Target, ABC-three component system middle component 6 from Eubacteriales: MDYFLMSRYQSIEENIMYVSMKLYKLLDKQELHIDQLFEQYSINEDIQLNMVLEKVLYLSLTFLYSIGKITVKYNMVKRS

Starting antibody Fv (heavy chain H: and light chain L:, each numbered sequentially; target residues take no prefix): VH: QITLKESGPTLVKPTQTLTLTCTFSGFSDSTSPLYVSWIRQPPGKALEWLASIWKRDQKAYNPSLKSRLTVTKDTSKNQVVLTMTNMDPVDTATYYCARFEISSKWYWGQGTLVTVSS VL: DIQMTQSPSSLSTSVGDRVTITCRASQDVDDKLAWYQQKPGKAPKLLIYDADKLDSGVASRFSGSGSGTDFTFTISSLQPEDVATYFCQQRWNQPLTFGQGTKLEIK

All structures and changes in binding described here are computed, and none has been checked by experiment.

The first mutant is L:Trp92Asn. In CDR-L3, the tryptophan rests against Lys25, Leu26 and Asn44, while its backbone hydrogen-bonds to Gln40 and Asn44. Predicted affinity falls sharply from that of the starting design, which stays as the parent, the best design so far. The mutant cannot be placed reliably on the target, probably because a small amide cannot cover the surface the indole did.

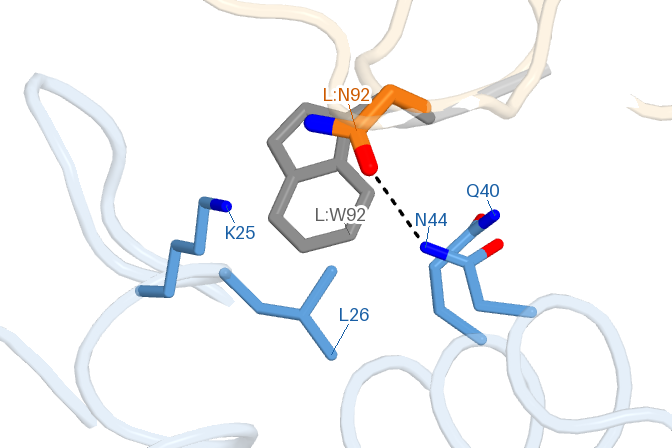
L:Trp92Asn beside Lys25, Leu26, Gln40 and Asn44, with the old side chain gray, the new one orange and target residues blue. Here and below, any dashes link polar atoms that lie close in one sampled model; some don't hold up in repeat predictions, and the text doesn't count them.

H:Ser32Leu + H:Ser103Val + L:Trp92Asn combines that substitution with changes to a CDR-H1 serine that grazes Gln48 and a CDR-H3 serine whose backbone bonds to Asp46. Predicted binding is weaker than the parent's, and no dependable pose emerges. The loss is smaller than with L:Trp92Asn alone, so the heavy-chain pair may partly compensate.

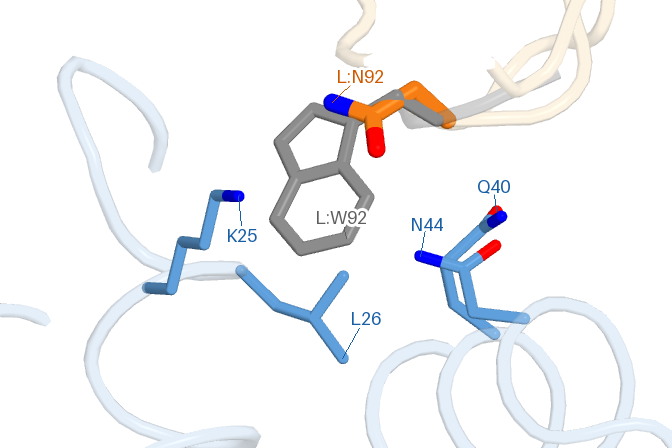
L:Trp92Asn among Lys25, Leu26, Gln40 and Asn44.

H:Ser103Pro + L:Lys32Arg alters the same CDR-H3 serine and a CDR-L1 lysine that lies against Asn44 and bonds to its backbone. Predicted affinity rises, and this mutant becomes the parent. The arginine keeps both lysine contacts, while the proline only brushes Asp46. Elsewhere, H:Leu34 now meets Ile43, and H:Arg56 gains packing and a backbone hydrogen bond with Glu39. The benefit may be indirect, and neither substitution can be credited alone.

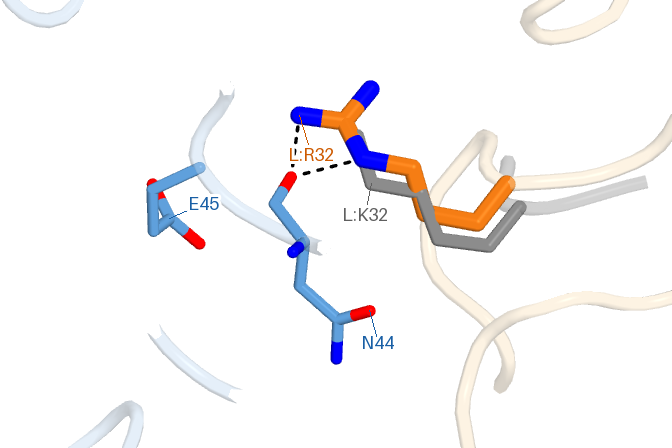
L:Lys32Arg near Asn44 and Glu45.

L:Arg32Asp reverses the charge of that arginine against Asn44. The mutant is a much poorer predicted binder, with no trustworthy pose. Aspartate is probably too short to reach the Asn44 backbone, cannot donate a hydrogen bond as lysine and arginine do, and may be repelled by nearby Glu45.

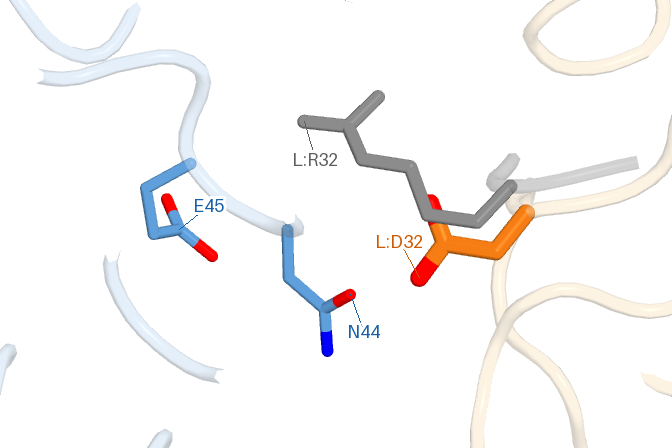
L:Arg32Asp laid onto the parent's pose, with Asn44 and Glu45.

H:Arg56Asn + H:Gln58Lys + L:Trp92Arg replaces the tryptophan over Lys25, Leu26 and Asn44 along with two CDR-H2 residues. H:Arg56 contacts Glu39 and Leu49 and forms a salt bridge with Glu54, while H:Gln58 lies along His33, Asp35 and Gln36. Predicted affinity decreases greatly, and the binding mode is uncertain. Losing both the indole and the salt bridge is a plausible cause, though the individual effects cannot be separated.

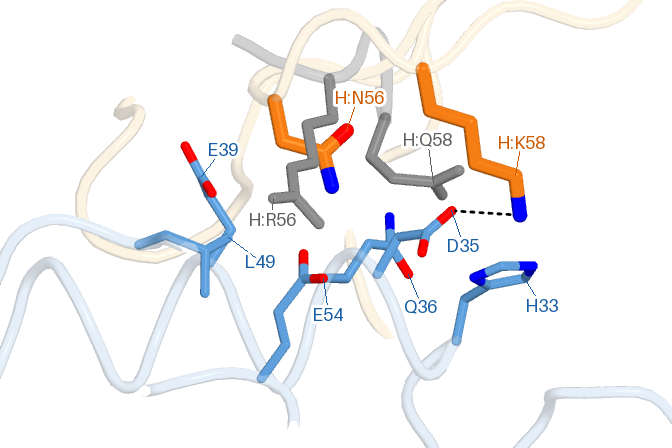
H:Arg56Asn + H:Gln58Lys with His33, Asp35, Gln36, Glu39, Leu49 and Glu54.

H:Trp54Tyr exchanges the CDR-H2 aromatic that sits against Gln36 and Glu39. Predicted binding is stronger, and the substitution is carried forward. Tyrosine keeps those contacts, reaches Ile43 and hydrogen-bonds to Gln40, while the H:Lys55 backbone gains a bond to Glu39. A slimmer ring tipped with a hydroxyl seems to suit this largely polar helix face.

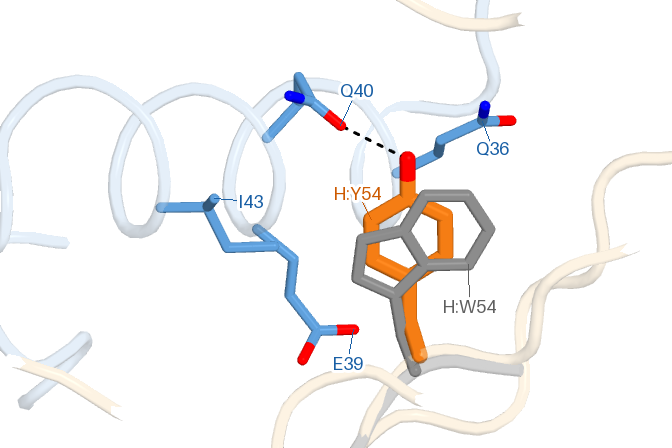
H:Trp54Tyr against Gln36, Glu39, Gln40 and Ile43.

L:Gln94Leu changes a CDR-L3 glutamine in faint contact with Gln30, Gln36 and Gln40. Predicted affinity is lower, so the parent stands. Leucine skims only Gln30 and Gln36. Asp46 gains packing from H:Pro103 and a salt bridge from L:Arg91, but H:Leu34 no longer rests on Ile43, nor L:Arg32 on Asn44. These mixed changes give no clear explanation, although a hydrophobic group may be ill suited among amides.

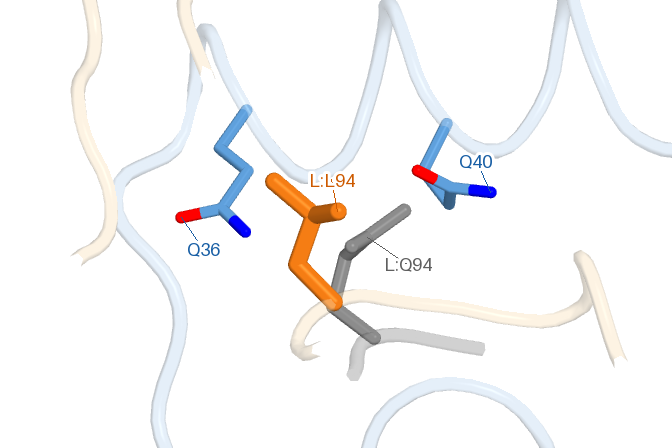
L:Gln94Leu near Gln36 and Gln40.

L:Asn93Asp modifies the neighboring asparagine, which hydrogen-bonds to Gln30 and the Leu26 backbone. Predicted affinity falls steeply, and the mutant finds no convincing pose. The two side chains are nearly the same shape, so chemistry is the likely cause: aspartate lacks the donor that a backbone carbonyl needs and brings negative charge near the target's Asp28.

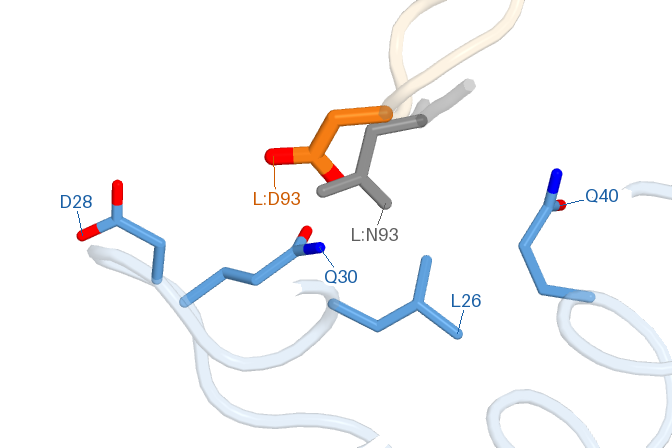
L:Asn93Asp laid onto the parent's pose, with the target's Leu26, Asp28, Gln30 and Gln40.

L:Asp28Tyr replaces a CDR-L1 aspartate that lies against Lys25 and pairs with its charge. This mutant is a poorer predicted binder. Tyrosine makes only glancing contact with Lys25, and L:Asp30 also loses its salt bridge to that lysine. This patch appears to reward complementary charge more than aromatic bulk.

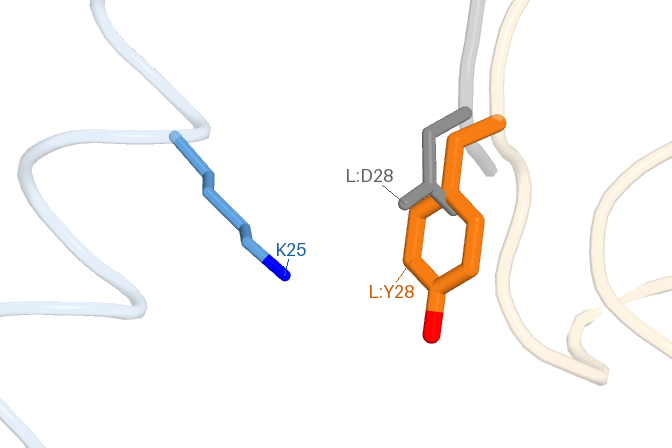
L:Asp28Tyr beside Lys25.

H:Arg56Asn now comes on its own. In this parent the arginine stretches across Asp35, Glu39 and Leu49, forms salt bridges with Asp35 and Glu54, and bonds through its backbone to Glu39. Predicted binding is far weaker. No reliable pose shows what asparagine does, but a short, neutral side chain presumably cannot serve this acidic patch.

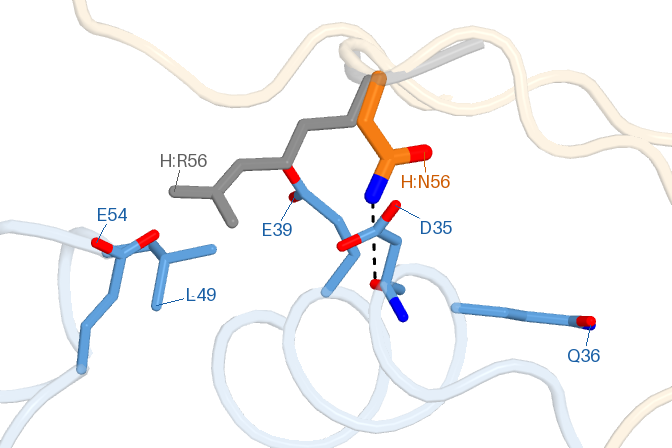
H:Arg56Asn with Asp35, Gln36, Glu39, Leu49 and Glu54.

H:Phe100Leu + H:Ile102Arg + L:Arg32Lys changes two CDR-H3 residues and restores the light-chain lysine. H:Phe100 leans on Ile43, and H:Ile102 on Asp46, Ile47 and Gln48; L:Arg32 holds Asn44 and, in this parent, pairs with Glu45. Predicted affinity increases, making this mutant the parent.

H:Arg102 hydrogen-bonds to Ser42 and forms a salt bridge with Asp46, H:Leu100 scarcely reaches Ile43, and L:Lys32 keeps Asn44 without the Glu45 bridge. H:Arg56 trades its Asp35 bridge for a bond to the Leu49 backbone, L:Asn93 settles against Leu26, and the backbone bonds from H:Lys55 to Glu39 and H:Ser104 to Asp46 disappear. The polar contacts of H:Arg102 may outweigh the losses, but no mutant isolates them.

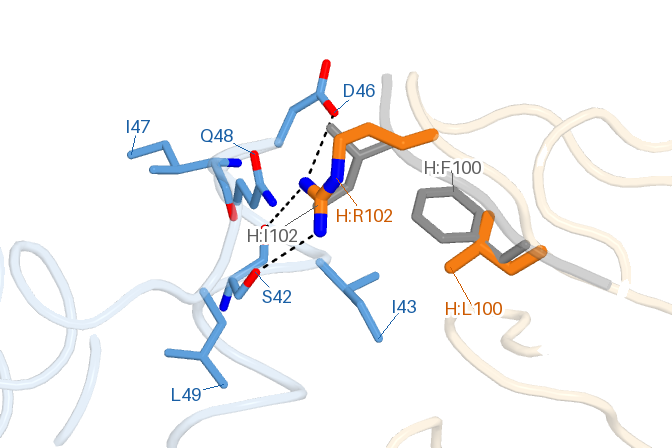
H:Phe100Leu + H:Ile102Arg with Ser42, Ile43, Asp46, Ile47, Gln48 and Leu49.

L:Gln94His returns to the glutamine at the fringe of Gln30, Gln36 and Gln40. Predicted affinity decreases. Histidine keeps the same light contacts, and hydrogen bonds form from the H:Lys55 backbone to Glu39 and from L:Asn93 to Gln30. However, H:Leu34 loses Ile43, as it does with L:Gln94Leu. The local contacts do not explain the result, though that shared loss suggests a subtle change in how the antibody sits.

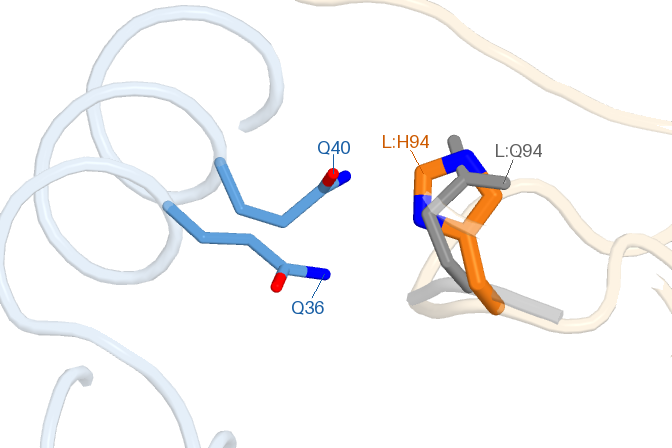
L:Gln94His near Gln36 and Gln40.

H:Gln58Arg + H:Ala60Lys + L:Trp92Asp puts charges in place of the glutamine along His33, Asp35 and Gln36, a CDR-H2 alanine just touching Gln36, and the tryptophan over Lys25, Leu26 and Asn44. Predicted affinity is much lower, and the pose is unresolved. Given the result for L:Trp92Asn, removing the indole could be enough, so little can be concluded about the heavy-chain substitutions.

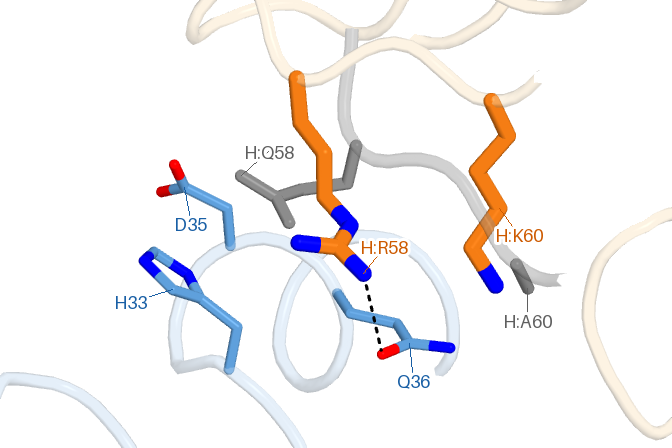
H:Gln58Arg + H:Ala60Lys beside His33, Asp35 and Gln36.

H:Tyr54Phe + H:Arg102Ile + L:Arg91Pro changes the tyrosine bonded to Gln40, the arginine engaging Ser42 and Asp46, and a CDR-L3 arginine that grazes Gln40 and Asn44. The result is a far poorer predicted binder that cannot be positioned with confidence. Both heavy-chain substitutions remove hydrogen-bonding groups, and proline may distort the loop carrying L:Trp92; any of these could contribute.

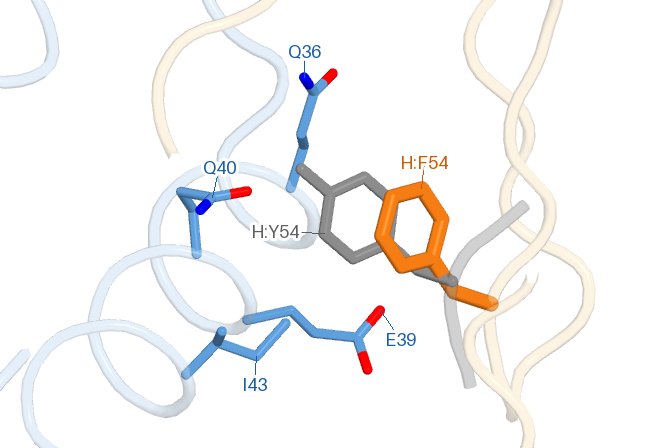
H:Tyr54Phe laid onto the parent's pose, with Gln36, Glu39, Gln40 and Ile43.

H:Ala60Lys + H:Ser104Thr + L:Asp28Thr involves the alanine near Gln36, a CDR-H3 serine with no consistent target contact, and the aspartate paired with Lys25. Predicted binding is much weaker, with no credible pose. Losing the Lys25 salt bridge probably contributes, as with L:Asp28Tyr, and the bulkier heavy-chain residues may add to the cost.

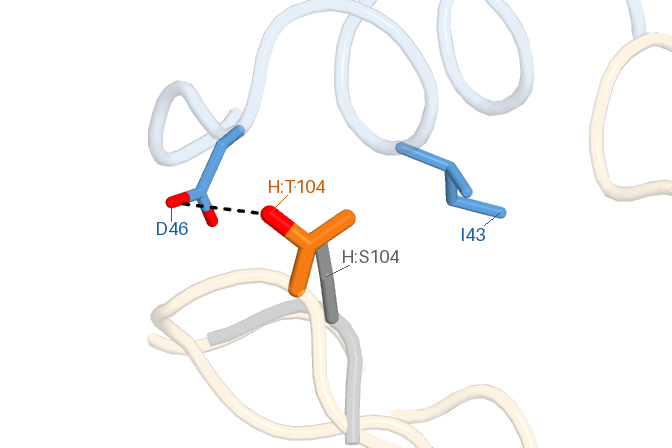
H:Ser104Thr near Ile43 and Asp46.

H:Tyr35Gly + H:Arg56Asn + H:Gln58Phe replaces the CDR-H1 tyrosine on Ile43, the arginine spanning Glu39, Leu49 and Glu54, and the glutamine along His33, Asp35 and Gln36. Predicted affinity falls a long way, and the antibody shifts on the target. H:Gly35 only brushes Glu39, H:Asn56 bonds to Asp35, and H:Phe58 lies against His33 and Gln36. H:Pro33 meets Leu49, H:Leu34 moves from Ile43 to Glu39, and H:Tyr54 gains Asp35 but loses Gln40. The new contacts apparently cannot replace those at Ile43, Gln40 and Glu54.

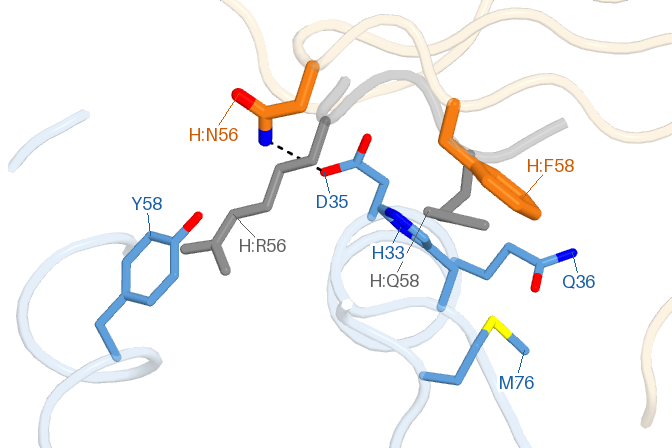
H:Arg56Asn + H:Gln58Phe with the parent laid onto the mutant's pose, showing His33, Asp35, Gln36, Tyr58 and Met76.

The best design overall is the starting Fv with H:Trp54Tyr + H:Phe100Leu + H:Ile102Arg + H:Ser103Pro. Its predicted affinity is much higher than the start's, and its interface is modelled with moderate confidence.

Its sequence: VH: QITLKESGPTLVKPTQTLTLTCTFSGFSDSTSPLYVSWIRQPPGKALEWLASIYKRDQKAYNPSLKSRLTVTKDTSKNQVVLTMTNMDPVDTATYYCARLERPSKWYWGQGTLVTVSS VL: DIQMTQSPSSLSTSVGDRVTITCRASQDVDDKLAWYQQKPGKAPKLLIYDADKLDSGVASRFSGSGSGTDFTFTISSLQPEDVATYFCQQRWNQPLTFGQGTKLEIK

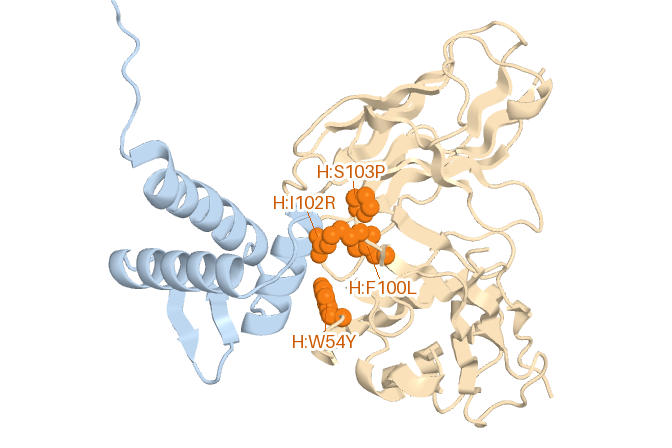
The whole final complex, with the target pale blue, the binder pale orange and side chains that differ from the start as orange spheres.

The predictions favor a binder that covers the helix face from Asp35 to Asn44 and matches the charges around it. On the light chain, that means tryptophan at L:92 over Lys25, Leu26 and Asn44, a neutral hydrogen-bond donor at L:93 for the Leu26 backbone, and lysine or arginine at L:32 for Asn44. An acid is preferred at L:28 facing Lys25, supported in the models by the unvaried L:Asp30, and glutamine fares better than leucine or histidine at L:94.

On the heavy chain, they favor tyrosine at H:54 for Gln40 and a long, positive arginine at H:56 for Glu39, Leu49 and Glu54, with H:Leu34 and H:Tyr35 covering Ile43. H:Leu100, H:Pro103 and H:Arg102, the partner of Ser42 and Asp46, are supported only in combinations. The changes most clearly disfavored are shrinking L:Trp92 or H:Arg56 to a small amide and placing an acid at L:32 or L:93.